Q: The target is a bacterial acetyltransferase: MKKLILWGSGGHAREVLHMCGQLGIEVAGFLDERPEMKGRFVDDIEVLGTLSDIYHLRDQAEIFCASVGDPSLKKRFSEMTRSAGFQFAPPLIHPVVNISNRNTIGIGSVICEGTIMTTNIRIGDHVIINRGTNISHDNIIEDYATISPGGNIAGNVTVKEGAYIGIGSSIREKVIIGAWSMIGGGAFVKDDVPEKSLYAGVPAVFKKRLEE

The starting minibinder is: GIDLSAVRYRSVKFRRRDDDGELAWYYFFLIRYRDDGVTQHRYAYLEMVGDEDAAAAEAIERVLS

The predicted pose of the binder on its target:
């Protein structure tokens, strides 16, 4: 049984560590790019440094990237991890989440406690579905997307690559959330959101275009 | 002791790309059992090469061994 190593050592990484304990998964350490973190202990788990510091573990451990919330960081860390020849962790799913084989969940994704998932759902790689989120029939949630806690995603919604859904947001049926867009906390989204856009409010409206 | 009659599981499918770039489908199994009255949760995953019932039985055996 392979150990996990988690990218990042912040708050969400510590929540993933907690879930690993509930699943009986050993966590060998955290990765963190900040040099001052190497050798520190976070929740009794060592920060091992970066990928170059753990090469001797590549046959014993799998890497989890969805332990940081920022979609662009998840993408960058996943690319670095693959280039270095490491394997990714399977999906991490909280023990109380009711899952179905009519759904698919990509490698390195995390489904947090209190998530309700129904049927015909496709979740990509390195996705975060955070606590208390409702995911409805025929939802497609693409790679690197982050759904913050308390999201309410109606049926036939597509959340495209790298989109960030803010805490407590609601998305109306059949809406498409464009790639690398951001939805402000507490928003109600009733219309499609173009890529690389910030939408917020009730109802959500365009606020600005996001930088690359 | 483990009560084998009370072992339960749920599954979901996922894809894993191997070193040759070829995708394979896997079952992810979330397995729940009791050991001396304490609820345990474990996971296992296996490539989809037969029916789900056979894969689940193998996953449970791995987790409980």
């Amino acid at each position: 049984m392979k150990k996990l190593i988690l990218w990042g050592s912040g708050g969400h990484a510590r929540e993933v560590l907690h879930m690993c304990g509930q699943l009986g998964i050993e966590v060998a350490g955290f990765l963190d790019e900040r040099p001052e973190m190497k050798g520190r202990f976070v929740d009794d788990i060592e920060v091992l440094g970066t990928l170059s510091d753990i090469y001797h573990l590549r046959d014993q451990a799998e890497i989890f990237c969805a332990s940081v919330g920022d979609p662009s960081l998840k993408k960058r860390f996943s690319e670095m991890t693959r280039s270095a020849g490491f394997q990714f962790a399977p999906p991490l799913i909280h023990p109380v989440v009711n899952i179905s084989n009519r759904n698919t969940i990509g490698i390195g994704s995390v489904i947090c406690e209190g998530t309700i998932m129904t049927t015909n759902i496709r979740i990509g790689d390195h996705v975060i579905i955070n606590r208390g989120t409702n995911i409805s029939h025929d939802n497609i949630i693409e790679d690197y997307a982050t759904i913050s806690p308390g999201g309410n995603i109606a049926g036939n919604v597509t959340v495209k690559e790298g989109a960030y859904i803010g805490i407590g947001s609601s998305i109306r049926e059949k809406v498409i959330i464009g790639a690398w867009s951001m939805i402000g906390g507490g928003a109600f989204v009733k219309d499609d959101v173009p890529e690389k856009s910030l939408y917020a409010g009730v109802p959500a409206v365009f606020k600005k275009r996001l930088e690359e | 002791g483990i009560d084998l009659s009370a072992v339960r599981y749920r599954s979901v499918k996922f894809r894993r790309r191997d070193d040759d770039g070829e995708l394979a489908w896997y079952y992810f199994f979330l397995i729940r059992y009791r050991d001396d009255g304490v609820t345990q949760h474990r996971y296992a995953y296996l490539e989809m090469v037969g029916d789900e019932d056979a894969a689940a039985a193998e996953a449970i055996e791995r987790v409980l061994s």

All structures and binding outcomes here are computed predictions, with no experimental measurement behind them.

What do the binder substitutions R10A, K13L and Y45W do together?

A: Predicted binding is reduced. Alanine cannot keep R10's hydrogen bond to target N98, and tryptophan lacks the hydroxyl that probably links Y45 to target E62. K13 originally rests against target T104. The candidate cannot be placed reliably, so the cause stays uncertain.

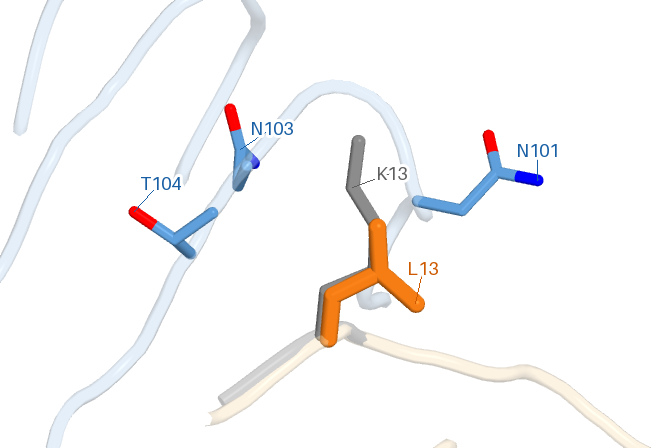
K13L is shown near target N101, N103 and T104, with the old side chain gray, the new one orange and target residues blue. In every panel, a dashed line is a polar contact in that particular model; a bond that most other predictions lack is treated as absent in the text.

Q: What about E52R, in the binder's helix?

A: Predicted binding is essentially unchanged. Glutamate hydrogen-bonds to target N101 while arginine only grazes it, suggesting that this bond contributes little.

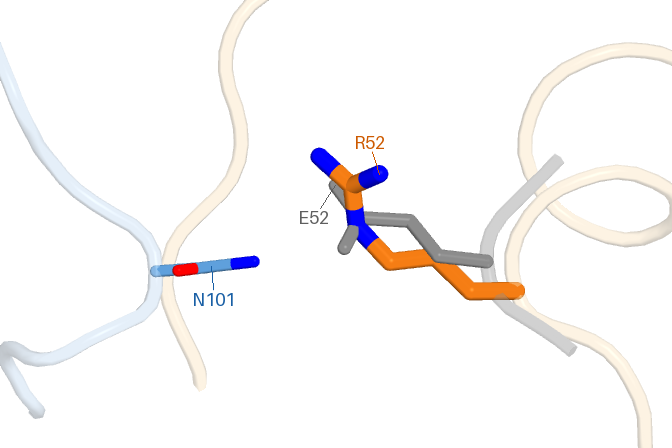
E52R is shown beside target N101.

Q: And V12M, R42A and Y45N?

A: This candidate is expected to be a weaker binder. In the starting design, V12 lies against target I99 and I105, R42 against target G24, and Y45 against target P90 while bonding to E62. With no dependable model of the new complex, no single substitution can be blamed.

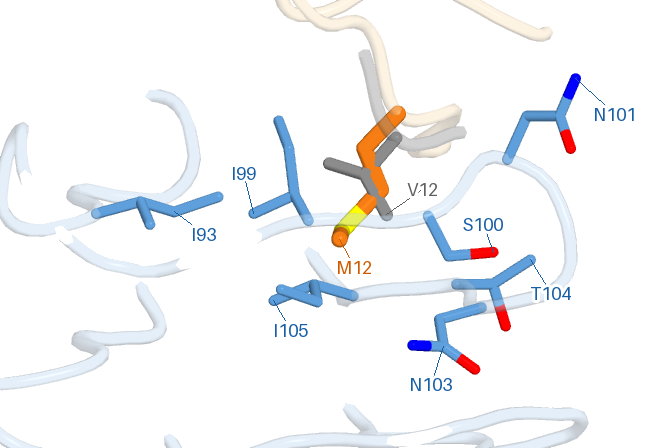
V12M is shown among target I93, I99, T104 and I105.

Q: How does R16Q fare, on the first strand?

A: It is computed to be about neutral, so the starting design remains the incumbent. Glutamine loses the salt bridge to target E62 but still touches target I107 and hydrogen-bonds to the backbone of F88, which may be enough.

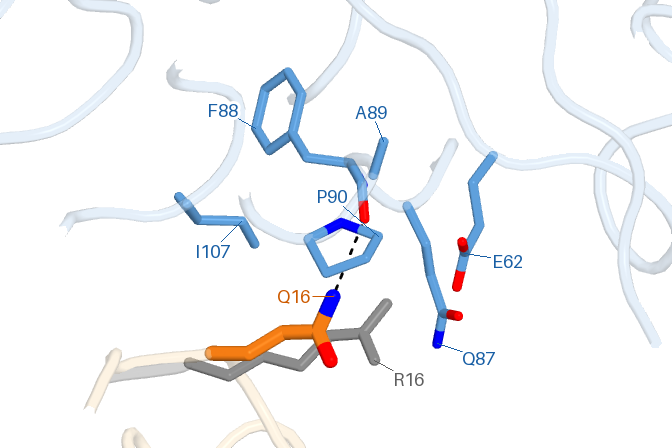
R16Q is shown with target E62, F88 and I107.

Q: What happens with F28L, on the second strand?

A: The modelled interface improves, making this the incumbent. Phenylalanine contacts target P90, P91 and I93, whereas leucine keeps only P91. Binder Y43, however, gains contact with target L23 and a hydrogen bond to the P91 backbone, while the first strand loses contacts with target I99, N101 and T104. The smaller side chain may let the sheet settle differently.

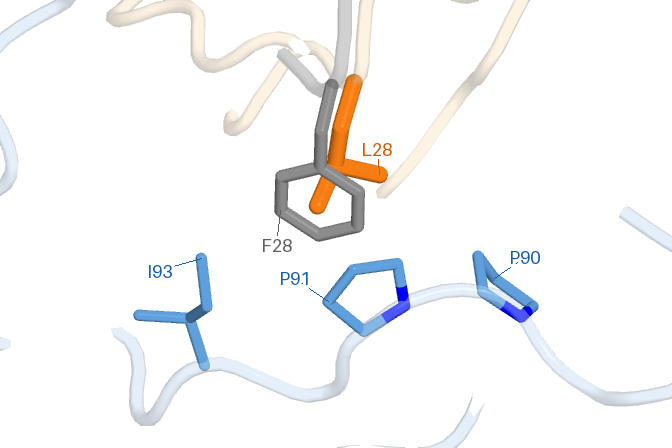
F28L is shown against target P90, P91 and I93.

Q: Suppose R16T, H41Q and Y43L are added?

A: Predicted binding is sharply reduced. T16 still touches target I107 but loses the salt bridge to E62 and hydrogen bonds to Q87 and F88. L43 keeps target L23 and L92, giving up M1, I25 and bonds to the target backbone. Q41 still meets target P95. The combined polar losses may explain the drop.

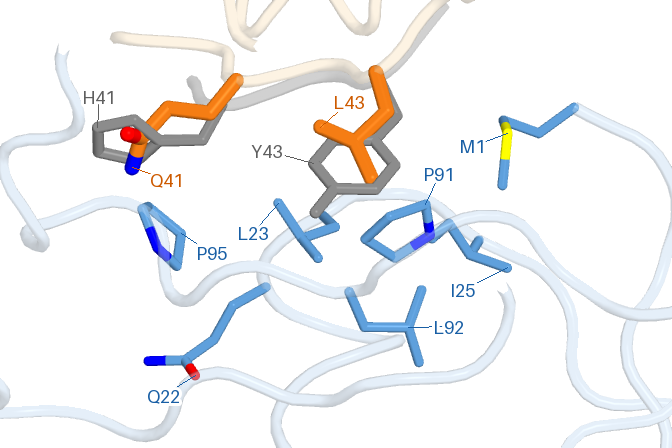
Y43L and H41Q are shown with target M1, L23, I25, L92 and P95.

Q: What of R10Q, D18N and H41Y?

A: The combination is computed to be favorable and becomes the incumbent. Binder position 10 shifts its hydrogen bonds from the backbone of target P95 and V97 to that of V97 and I99. Position 18 has no lasting contact either way, and Y41 touches target P95 as histidine does. Q10 is a plausible contributor, though its effect is not isolated.

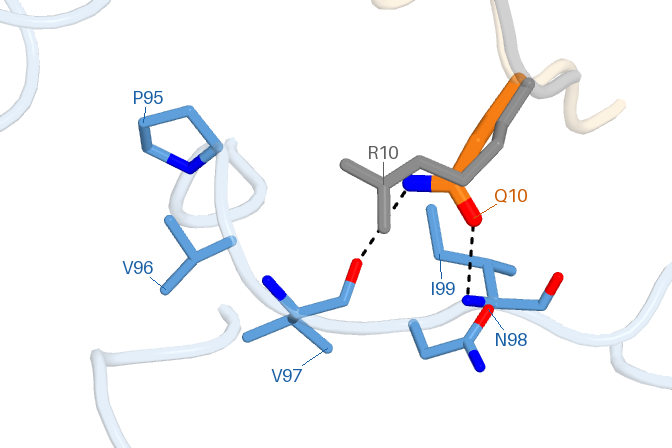
R10Q is shown along the target loop from P95 to I99.

Q: How about L28G, Y41H and Y43V?

A: Predicted binding is improved, and all three carry forward. G28 loses target P91, while H41 keeps target P95. V43 holds target L23 and I25 without tyrosine's wider reach or hydrogen bonds. Binder V12 and F14 gain target I93 and G106, respectively. Valine suits strands, but the contacts do not clearly explain the gain.

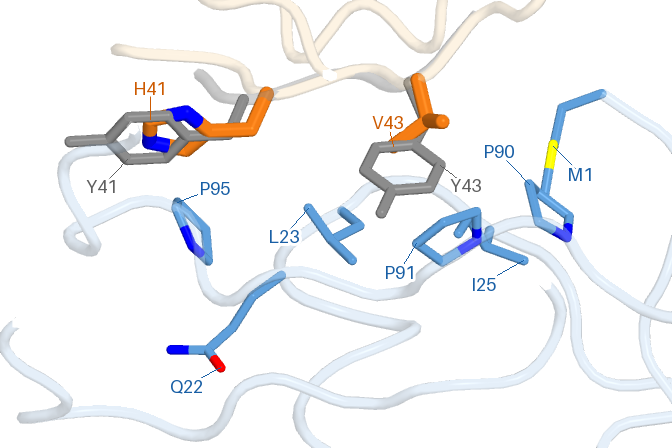
Y43V and Y41H are shown near target L23, I25, P91 and P95.

Q: What follows from Q10R, K13R and H41Y?

A: A much weaker binder is expected. The incumbent's Q10 bonds to the backbone of target V97 and I99, its K13 pairs backbone to backbone with target I105, and its H41 touches target P95. The candidate has no trustworthy bound arrangement to show what replaces these.

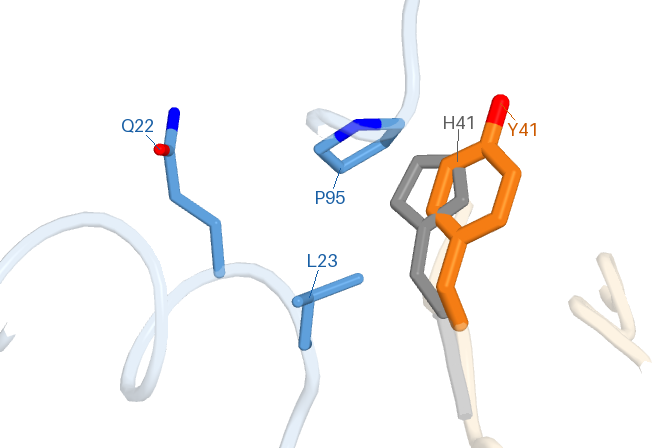
H41Y is overlaid on the earlier design's pose, near target Q22, L23 and P95.

Q: And G28L alone?

A: This is expected to be a stronger binder, and it takes over as incumbent. Leucine reaches target P91 and I93, probably covering nonpolar surface that glycine leaves open. Binder Q10 and V12 gain packing against target I99, while the recently added contacts of V12 and F14 disappear. The earlier gain therefore probably comes despite glycine.

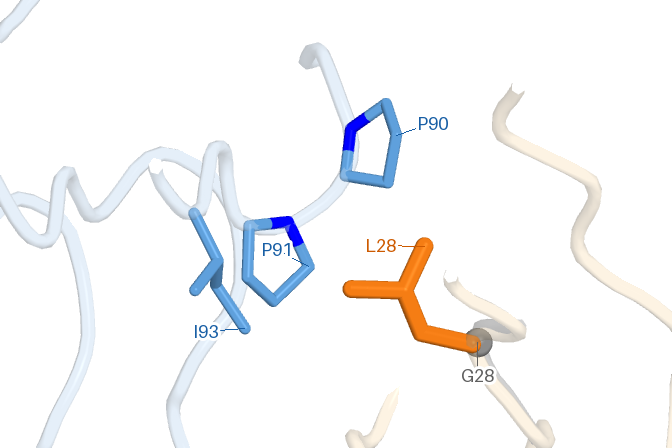
G28L is shown facing target P90, P91 and I93.

Q: What does R42G do, on the third strand?

A: Predicted binding stays about level, and the incumbent stands. Arginine's contact with target G24 gives way to a faint one with L23, and binder V12 loses target T104. The long side chain appears dispensable.

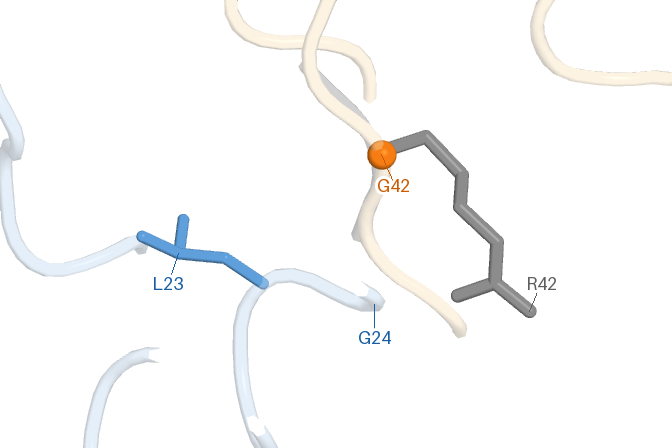
R42G is shown beside target L23 and G24.

Q: And R17Y, on the first strand?

A: The modelled interface is about as good as before, so R17 stays. Either residue only brushes target Q87, consistent with a peripheral position.

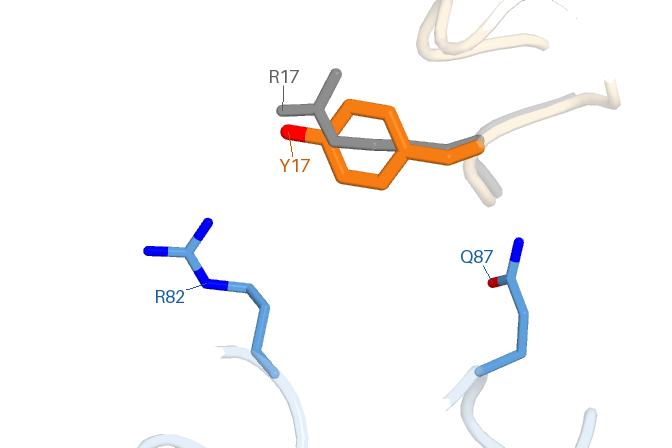
R17Y is shown near target R82 and Q87.

Q: How does V12T compare?

A: It is computed to be roughly neutral and is not kept. Threonine, similar in shape but more polar, retains target I99 and loses T104 and I105. Binder L30 gains target I99, which may compensate.

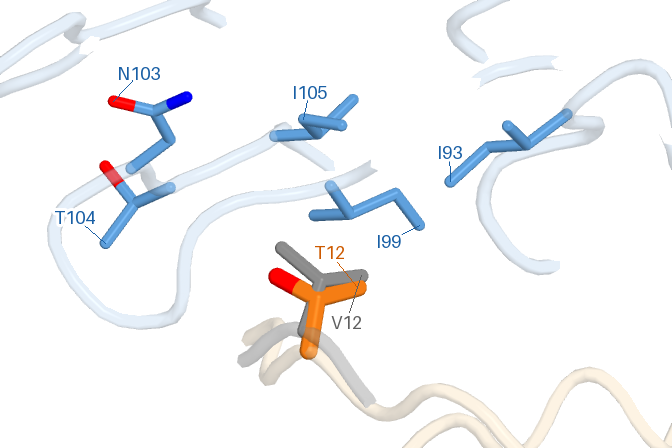
V12T is shown with target I99, T104 and I105.

Q: What about Q10R, K13R and V43Y?

A: The modelled interface deteriorates greatly. R10 bonds to the backbone of target P95 and V97, leaving I99, and R13 only skims target I105. Binder V12 loses target T104. Y43 adds target I25, L92 and bonds to the backbone of P91 and I93, so extra contacts do not ensure a gain. Both candidates pairing Q10R with K13R fare badly, casting suspicion on that pair.

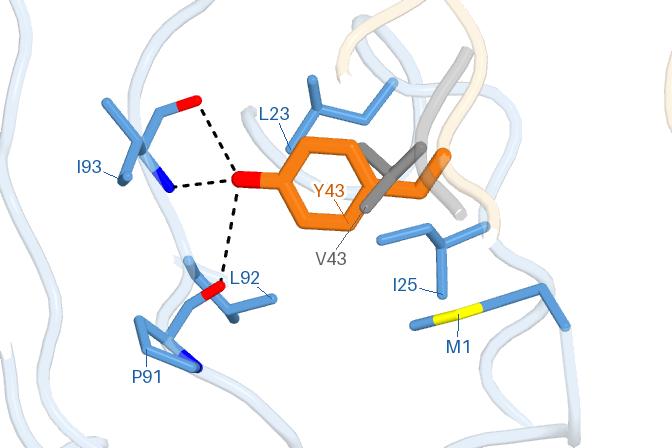
V43Y is shown among target M1, L23, I25, P91, L92 and I93.

Q: And S11N, F14W and V43S?

A: Together they are computed to be strongly unfavorable. Binder position 11 stays marginal, and W14 meets target P90, P91 and I107 just as phenylalanine does. S43 nearly loses target M1 and L23. Serine may suit that nonpolar patch poorly, or tryptophan may be too bulky.

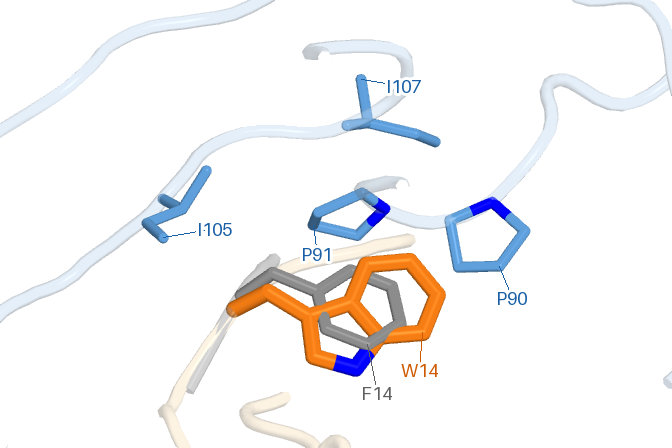
F14W is shown against target P90, P91, I105 and I107.

Q: Which design is best overall?

A: The incumbent, carrying R10Q, D18N, F28L and Y43V, is expected to be a much stronger binder than the start. Its sequence is: GIDLSAVRYQSVKFRRRNDDGELAWYYLFLIRYRDDGVTQHRVAYLEMVGDEDAAAAEAIERVLS

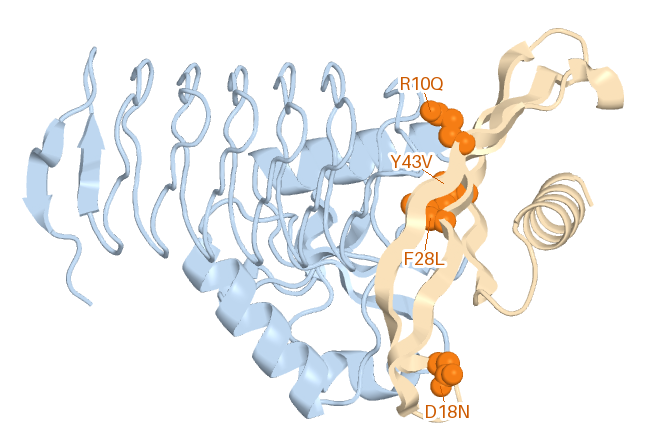
The final complex shows the target in pale blue and the binder in pale orange, with side chains that differ from the start as orange spheres.

Q: What does this target want from a binder?

A: The predictions favor a sheet that lays moderately sized nonpolar side chains against the target's loops. Binder F14 covers target P90, P91 and I107, binder L28 and L30 meet target I93, and binder V12 meets target I99 and I105. Leucine at 28 has the clearest support, outperforming both phenylalanine and glycine in single substitutions. Binder V43 against target M1 and L23, and H41 against target P95, are supported only in combination.

Polar contacts complete the modelled interface: binder Q10 bonds to the backbone of target V97 and I99, while binder R16 and Y45 engage target E62. Glutamine at 16 and threonine at 12 are tolerated, as are the substitutions at 17, 42 and 52.

The predictions disfavor combinations with arginine at both 10 and 13, W14 with S43, T16 with L43, or a replacement for Y45, though none of these is separated from its accompanying substitutions.